The target is a C1q domain-containing protein from the zebra mussel, Dreissena polymorpha, or possibly one domain of it: MAFFLAEVSSVAFTACVSAQDVINIGHGQTIVFDQVYTNTGNSYKRTTGIFTAPMDGVYGFHLSVMVLDSNALYLNLVKNGEHFEGMAIYGNGRFTTVSEFWNIELAKGDDVWIRTDTNYIDGHLGTIHGWCHTQFSGFFIN

The starting design is a 70-residue minibinder: MKIFEEDLKDEEVRKLLEAGLKYAEEVLSMTYSEFKKKHPELIKKYSSKIYIVANTIGYALKEEKEEKKQ

Folding the sequences together gives this model.
Amino acid sequence: MAFFLAEVSSVAFTACVSAQDVINIGHGQTIVFDQVYTNTGNSYKRTTGIFTAPMDGVYGFHLSVMVLDSNALYLNLVKNGEHFEGMAIYGNGRFTTVSEFWNIELAKGDDVWIRTDTNYIDGHLGTIHGWCHTQFSGFFIN
Amino acid sequence: MKIFEEDLKDEEVRKLLEAGLKYAEEVLSMTYSEFKKKHPELIKKYSSKIYIVANTIGYALKEEKEEKKQ
């Protein structure tokens, strides 16, 4: 009898910021997307805000951030502690949404998370609007 | 910082939270690169995850202090 194990690995998560607002944001601060809609493969940990690749391959990540502030907000997608990709949002006292999508090659065990920029020093950082208007998702492509 | 019960089933998460608490204040004053240079054995043991967790705890504790002032 041929070995018949056809487990299709599905790795996908979608999470959002549940609090009304994230205020008093610091530099290099991890943004934790604590409300999880999808976490197939259980590779995202809502307590820590860390996605860990369960296998080698290319992953898609989507980040959508809503801000309500007049200052610039710079966010990084970080891989294993190093800045990998960036997003800039300029608020104008009105709700402003910026979204980015990245295809990223990861090795098994690579960590991916979202943080505020470590080197931006333009005064007070903005406020991230929550109530799930700010979302982070990822999925395995191939 | 919210801690979810399903994540506590993971021993790695429990160890990371314990270790991260010890470095929570320290990481607020340094970058990951600086932390890695200062604590290479921690990075070897826990990967970048210890910095991430310590950072999250650090900002959560800072937020609690600011809320008590108001």

The site has two main patches. In one, the binder's N-terminal loop and first helix lie against the target's Asp34 and a loop carrying Lys45, Arg46 and Thr47. In the other, the binder's C-terminal helix crosses the target's Ile50, Asp111 and Trp113 and reaches the loop from Gly26 to Thr30. Every structure and binding effect described here is predicted by computation, not measured.

Each candidate is a set of edits to the working design, the best binder so far.

## Candidate 1

With Lys2Ile/Tyr32Trp/Asn55His, predicted binding is weaker, and the starting design stays. The candidate has no reliable bound structure, so only the old contacts offer clues. The binder's Lys2 forms a salt bridge with target Asp34, which isoleucine cannot do. Binder Tyr32 rests against target Gly81, and binder Asn55 hydrogen-bonds to target Gly28 and Thr30. Larger rings may fit these spots poorly.

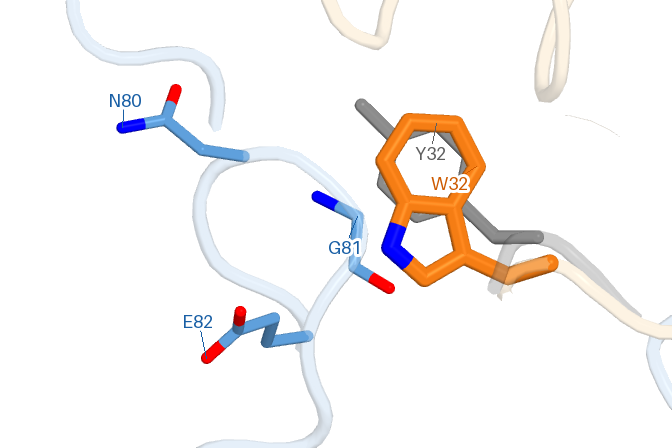
Tyr32Trp laid onto the earlier pose near target Asn80, Gly81 and Glu82, with the old side chain gray, the new one orange and target residues blue. In every panel, a dashed line is a polar contact in that particular model; the text goes by what most predictions agree on, which may be fewer bonds.

## Candidate 2

Phe4Tyr/Lys15Glu/Ile52Ser makes predicted binding much stronger. Tyr4, in the binder's opening loop, keeps phenylalanine's contacts with target Asp34, Arg46 and Thr47 and adds a hydrogen bond to Asp34, a natural partner for its hydroxyl. In the C-terminal helix, Ser52 gives up isoleucine's contact with target Ile50, stays against Trp113 and hydrogen-bonds to Thr30. Binder position 15 has no steady contact before or after.

Elsewhere, binder Leu17 now touches target Thr47 and binder Tyr32 reaches target Glu82, while binder Lys2 and Asn55 each lose a hydrogen bond. The new hydroxyls plausibly help, though no edit is isolated. All three carry into the working design.

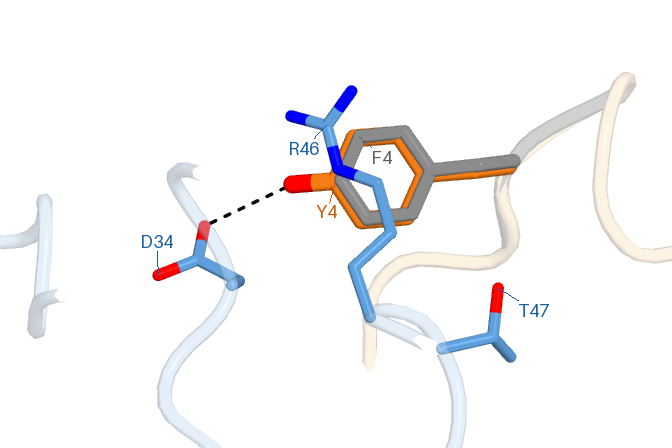
Phe4Tyr beside target Asp34, Arg46 and Thr47.

## Candidate 3

The predicted effect of Met1Gly/Tyr4Phe/Tyr59Ser is strongly negative, and the binder's placement becomes uncertain. The edits remove the methionine touching target Thr47, the hydroxyl bonded to target Asp34, and the ring lying against target Gly26 and Gln29. The starting design docks with Phe4, so that reversal alone seems an incomplete explanation.

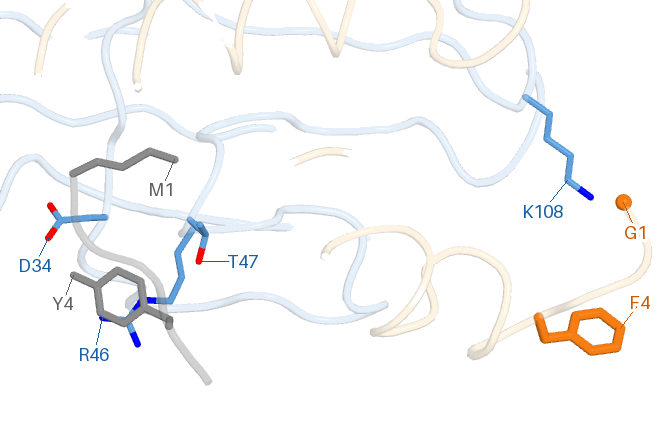
Tyr4Phe and Met1Gly laid onto the earlier pose near target Asp34, Arg46 and Thr47.

## Candidate 4

Glu6Leu/Asp10Glu leaves predicted binding far weaker, with no dependable docked model. In the working design, binder Glu6 and Asp10 form salt bridges with target Arg46 and Lys45, respectively. Leucine cannot pair with a charge, and glutamate at position 10 keeps its charge but extends the reach. Either could disturb the fit to this basic loop.

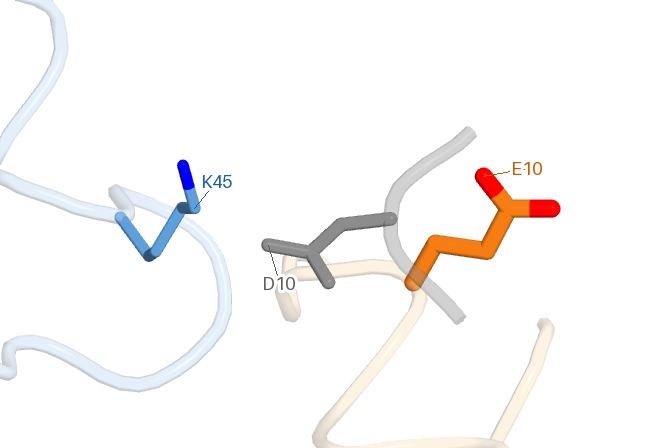
Asp10Glu laid onto the earlier pose beside target Lys45.

## Candidate 5

For Tyr4Ser/Ser48Tyr/Ser52Trp, predicted binding is much weaker, and no clear binding position emerges. The binder loses its ring at position 4 and gains bulky ones in the C-terminal helix. There, Ser48 normally hydrogen-bonds to the backbone of target Asn80 and Gly81, and Ser52 to target Thr30. Such close approaches may leave little room for aromatics.

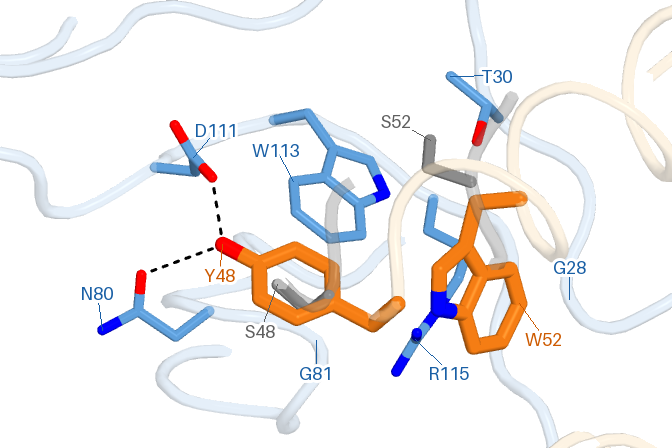
Ser48Tyr and Ser52Trp among target Thr30, Asn80, Gly81 and Trp113.

## Candidate 6

Val13Tyr/Asn55Gln has a negative predicted effect. Tyr13, in the binder's second helix, keeps valine's contact with target Lys45 and adds hydrogen bonds to target Thr48. Gln55 preserves asparagine's bonds to the backbone of target Gly28 and Thr30. However, binder Leu17 leaves target Thr47, and binder Tyr59 loses its contacts with target Gly26 and His27. The longer side chains may gain locally while displacing other parts of the interface.

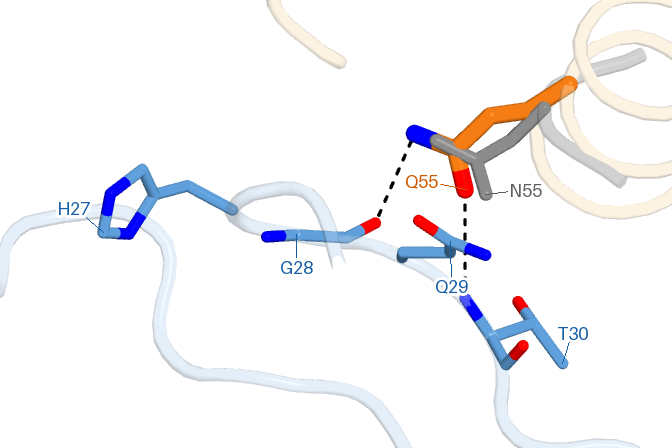
Asn55Gln beside the target loop from His27 to Thr30.

## Candidate 7

Predicted binding is far weaker with Ile3Leu/Ser48Ile/Asn55Gly, and the complex cannot be modelled with confidence. Leucine reshapes a hydrophobic contact with target Thr47. The other edits remove polar side chains where the binder hydrogen-bonds to target backbone, at Asn80 and Gly81 and at Gly28 and Thr30. Glycine may also loosen the binder's helix.

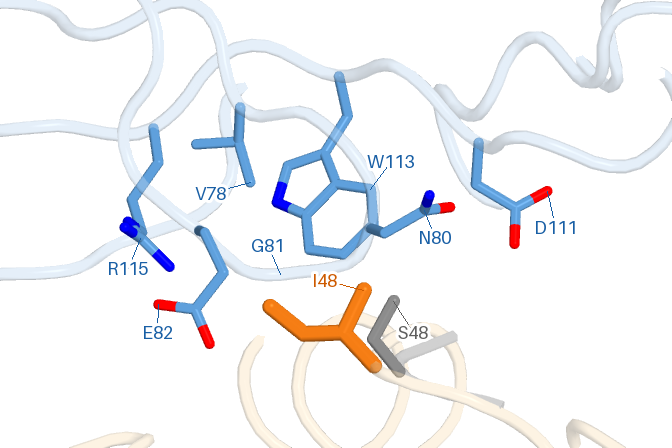
Ser48Ile laid onto the earlier pose near target Asn80, Gly81, Asp111 and Trp113.

## Candidate 8

Tyr4Trp/Ser52Met brings a large negative predicted effect and no trustworthy placement. Tryptophan is aromatic but wider than tyrosine, with no hydroxyl to offer target Asp34. Methionine cannot replace serine's hydrogen bond to target Thr30. Shape or polarity could be responsible at either position.

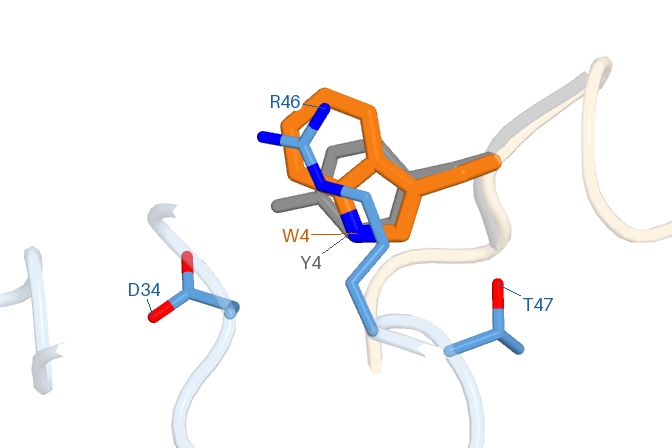
Tyr4Trp beside target Asp34, Arg46 and Thr47.

## Candidate 9

With Leu21Ala/Lys65Ala, predicted binding is stronger. Neither position, in the binder's second and C-terminal helices, steadily touches the target before or after. Elsewhere, binder Ser48 gains contact with target Trp113, and binder Lys49 hydrogen-bonds to target Thr52. Alanine suits helices and might subtly change how these settle, but direct contacts do not explain the gain. Both edits join the working design.

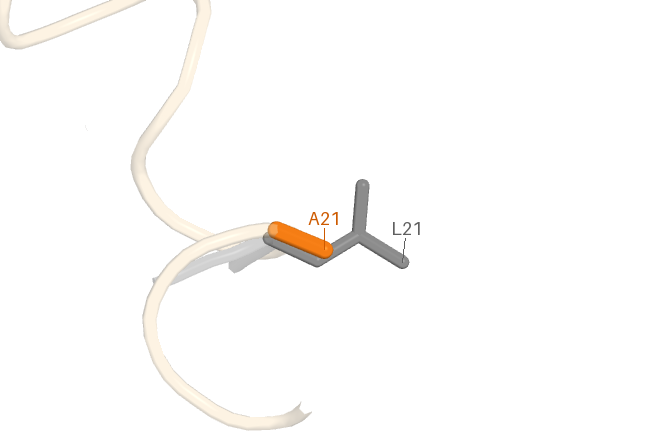
Leu21Ala, with no target residue close enough to be drawn.

## Candidate 10

Met1Gln/Glu6Thr makes predicted binding much weaker. Binder Met1 touched target Thr47 and binder Glu6 paired with target Arg46, but neither replacement holds a steady contact. Binder Ile3 also leaves Thr47, and Tyr4 parts from target Asp34. The N-terminal segment appears to loosen as a unit, so its contacts may support one another.

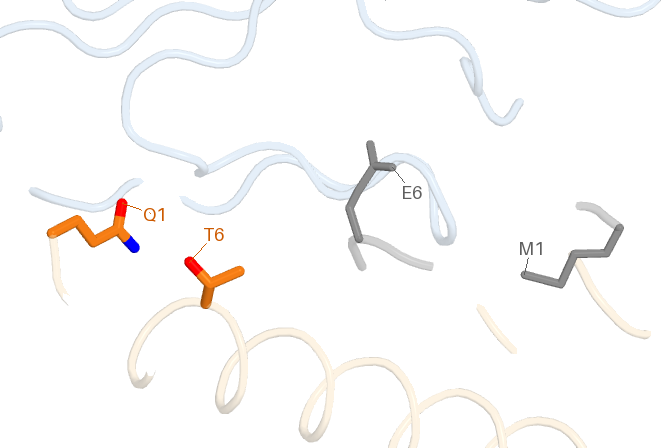
Met1Gln and Glu6Thr, with the old binder laid onto the new pose and no target residue close enough to be drawn.

## Candidate 11

The predicted effect of Tyr4Ala/Asp7Val is sharply negative. Ala4 keeps none of tyrosine's contacts. In the binder's first helix, Asp7 touched target Lys45 and hydrogen-bonded to the backbone of Arg46 and Thr47 and to the Thr47 side chain, whereas Val7 merely touches Thr47. Binder Met1 and Leu17 lose that threonine too. Hydrophobic contact seems a poor substitute for this polar network.

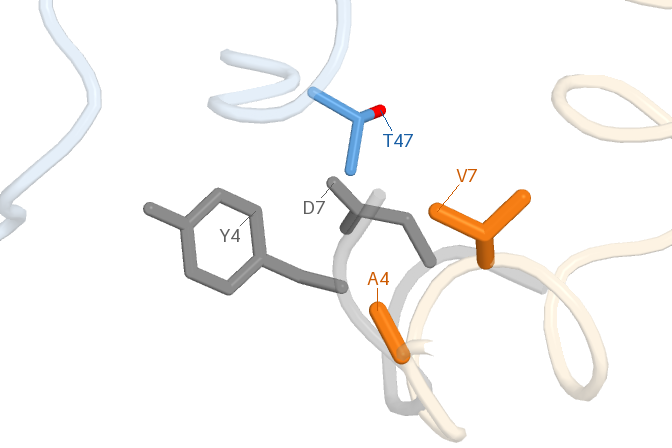
Asp7Val and Tyr4Ala near target Thr47, with the old binder laid onto the new pose.

## Candidate 12

Under Tyr4Leu/Glu6Asp, predicted binding is far weaker. Binder Asp6 retains the salt bridge to target Arg46, but Leu4 finds no steady contact, and binder Met1 and Ile3 slip off target Thr47. Leucine may be unable to stand in for the flat, polar-tipped ring, though the shorter acid could also shift the segment.

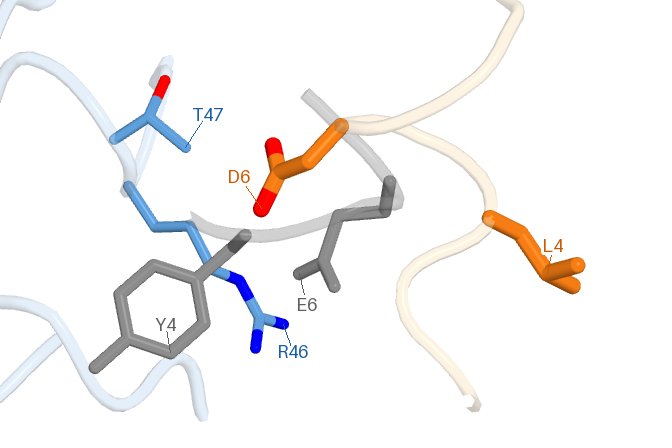
Tyr4Leu and Glu6Asp near target Arg46 and Thr47, with the old binder laid onto the new pose.

## Candidate 13

Lys2Arg/Ser52Gln yields much weaker predicted binding. Binder position 2 only grazes target Thr47 with either residue. Gln52 lies against target Thr30, Ile50 and Trp113, trading serine's hydrogen bond to Thr30 for one to the backbone of target Thr48. Binder Asn55 regains a bond to Thr30, while binder Ser48 loses Trp113. The contacts do not readily explain so large a drop, though a longer side chain may hinder close seating of the helix.

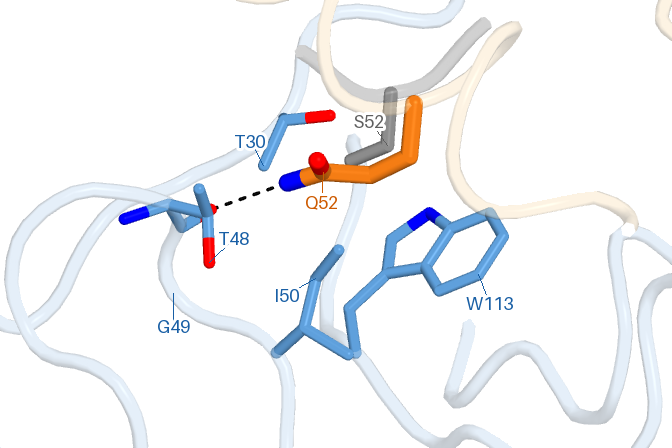
Ser52Gln among target Thr30, Thr48, Ile50 and Trp113.

## Candidate 14

Tyr32Glu/Lys49Tyr has a strongly negative predicted effect, leaving the bound arrangement unresolved. Binder Lys49 normally lies along target Ile50, hydrogen-bonds to target Thr52 and forms a salt bridge with Asp111, which tyrosine cannot reproduce. Glu32 replaces a ring beside target Glu82 with a like charge. Both edits plausibly suit these acidic neighbors less well.

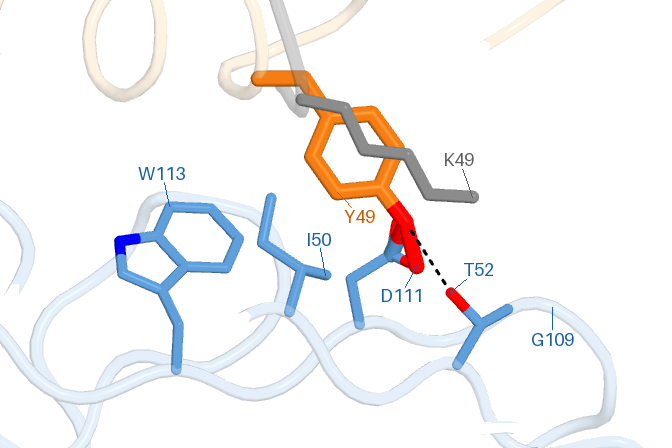
Lys49Tyr near target Ile50, Thr52, Asp111 and Trp113.

## Candidate 15

Predicted binding is much weaker for Tyr4Leu/Ser52Leu, which has no convincing docked structure. The edits remove the hydroxyls that bond to target Asp34 and Thr30. Leucine might look a good partner for target Ile50 and Trp113, but any benefit there fails to rescue a candidate that also lacks Tyr4.

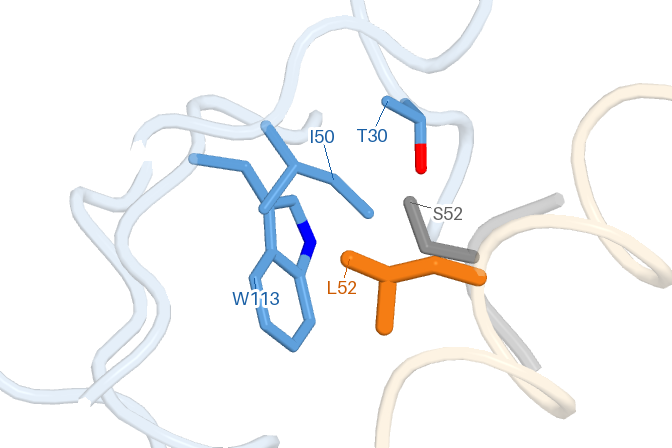
Ser52Leu near target Thr30, Ile50 and Trp113.

## Candidate 16

Tyr32Phe/Glu63Gln leaves predicted binding essentially unchanged, and the working design stays. Phe32, in the binder's third helix, rests against target Gly81 and Glu82 as tyrosine did, suggesting that this hydroxyl is dispensable. Binder position 63 loses only a glancing contact with target Ile23. Binder Ser52 gains a hydrogen bond to target Trp113, while binder Lys49 loses its bond to target Thr52.

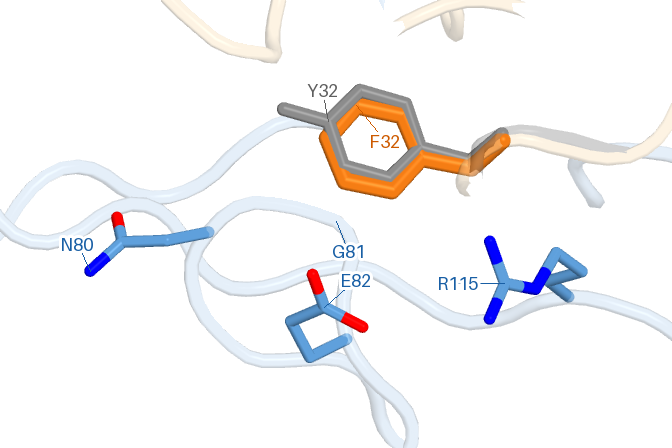
Tyr32Phe beside target Asn80, Gly81, Glu82 and Arg115.

## Candidate 17

With Tyr4Lys/Glu25Asp, the predicted effect is large and negative. Binder position 25 has no steady contact either way, making position 4 the likelier cause. Instead of pairing with target Asp34, Lys4 sits against the similarly charged Arg46. That arginine's salt bridge moves from binder Glu6 to Asp7, and binder Met1 and Ile3 lose target Thr47.

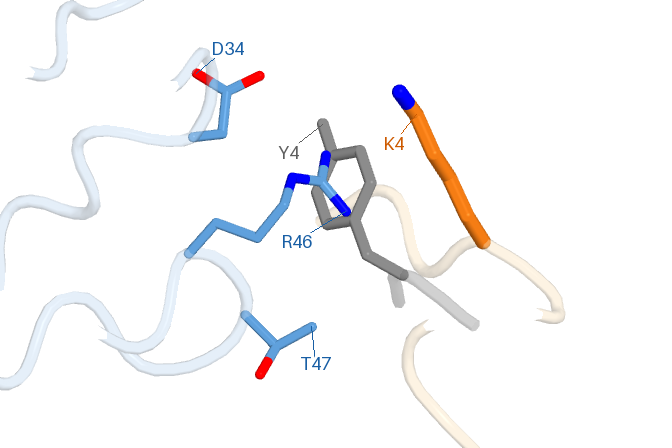
Tyr4Lys near target Asp34, Arg46 and Thr47.

## Candidate 18

Tyr4Ser/Val13Trp/Ser52Arg makes predicted binding far weaker, and where the binder sits is unclear. Serine keeps a hydroxyl at position 4 but probably lacks the reach to target Asp34. Tryptophan adds bulk where valine touched target Lys45, and arginine puts a long, charged chain where serine sat against target Trp113. Their contributions cannot be separated.

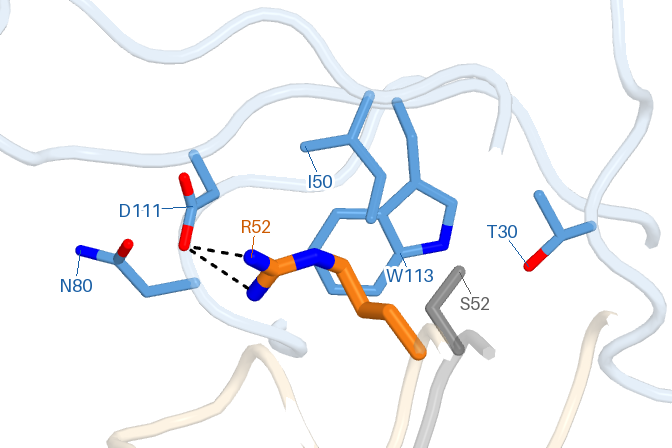
Ser52Arg among target Thr30, Ile50, Asp111 and Trp113.

## What this target wants

The best design overall is candidate 9: MKIYEEDLKDEEVRELLEAGAKYAEEVLSMTYSEFKKKHPELIKKYSSKIYSVANTIGYALKEEAEEKKQ

It carries Phe4Tyr/Lys15Glu/Leu21Ala/Ile52Ser/Lys65Ala. Its interface is confidently modelled, and its predicted binding is much stronger than the starting design's.

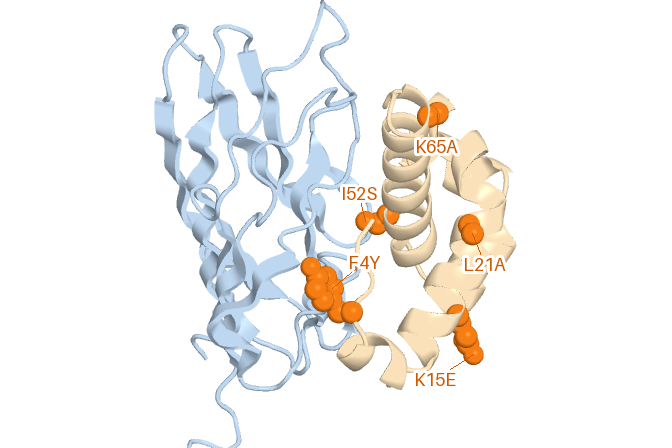
The whole final complex, with the target pale blue, the binder pale orange and the side chains that differ from the start as orange spheres.

Because edits always come in groups, individual preferences are inferences. At the first patch, the predictions favor tyrosine at binder position 4, its ring against target Arg46 and Thr47 and its hydroxyl bonded to Asp34. They favor acids at binder positions 6, 7 and 10 facing the target's basic loop, with hydrophobic Met1, Ile3, Val13 and Leu17 around them.

At the second patch, they favor small serines at binder positions 48 and 52 beside target Trp113, and Lys49 paired with target Asp111. Binder Asn55 and Tyr59 meet the target's Gly26 to Thr30 loop, while position 32 appears to accept tyrosine or phenylalanine. Away from the interface, alanines at binder positions 21 and 65 are favored as a pair.

The predictions argue against replacing the binder's Tyr4, stripping charges from its salt bridges, or enlarging its serines at 48 and 52. They also argue against judging an edit by its new contacts alone, since these can come with losses elsewhere.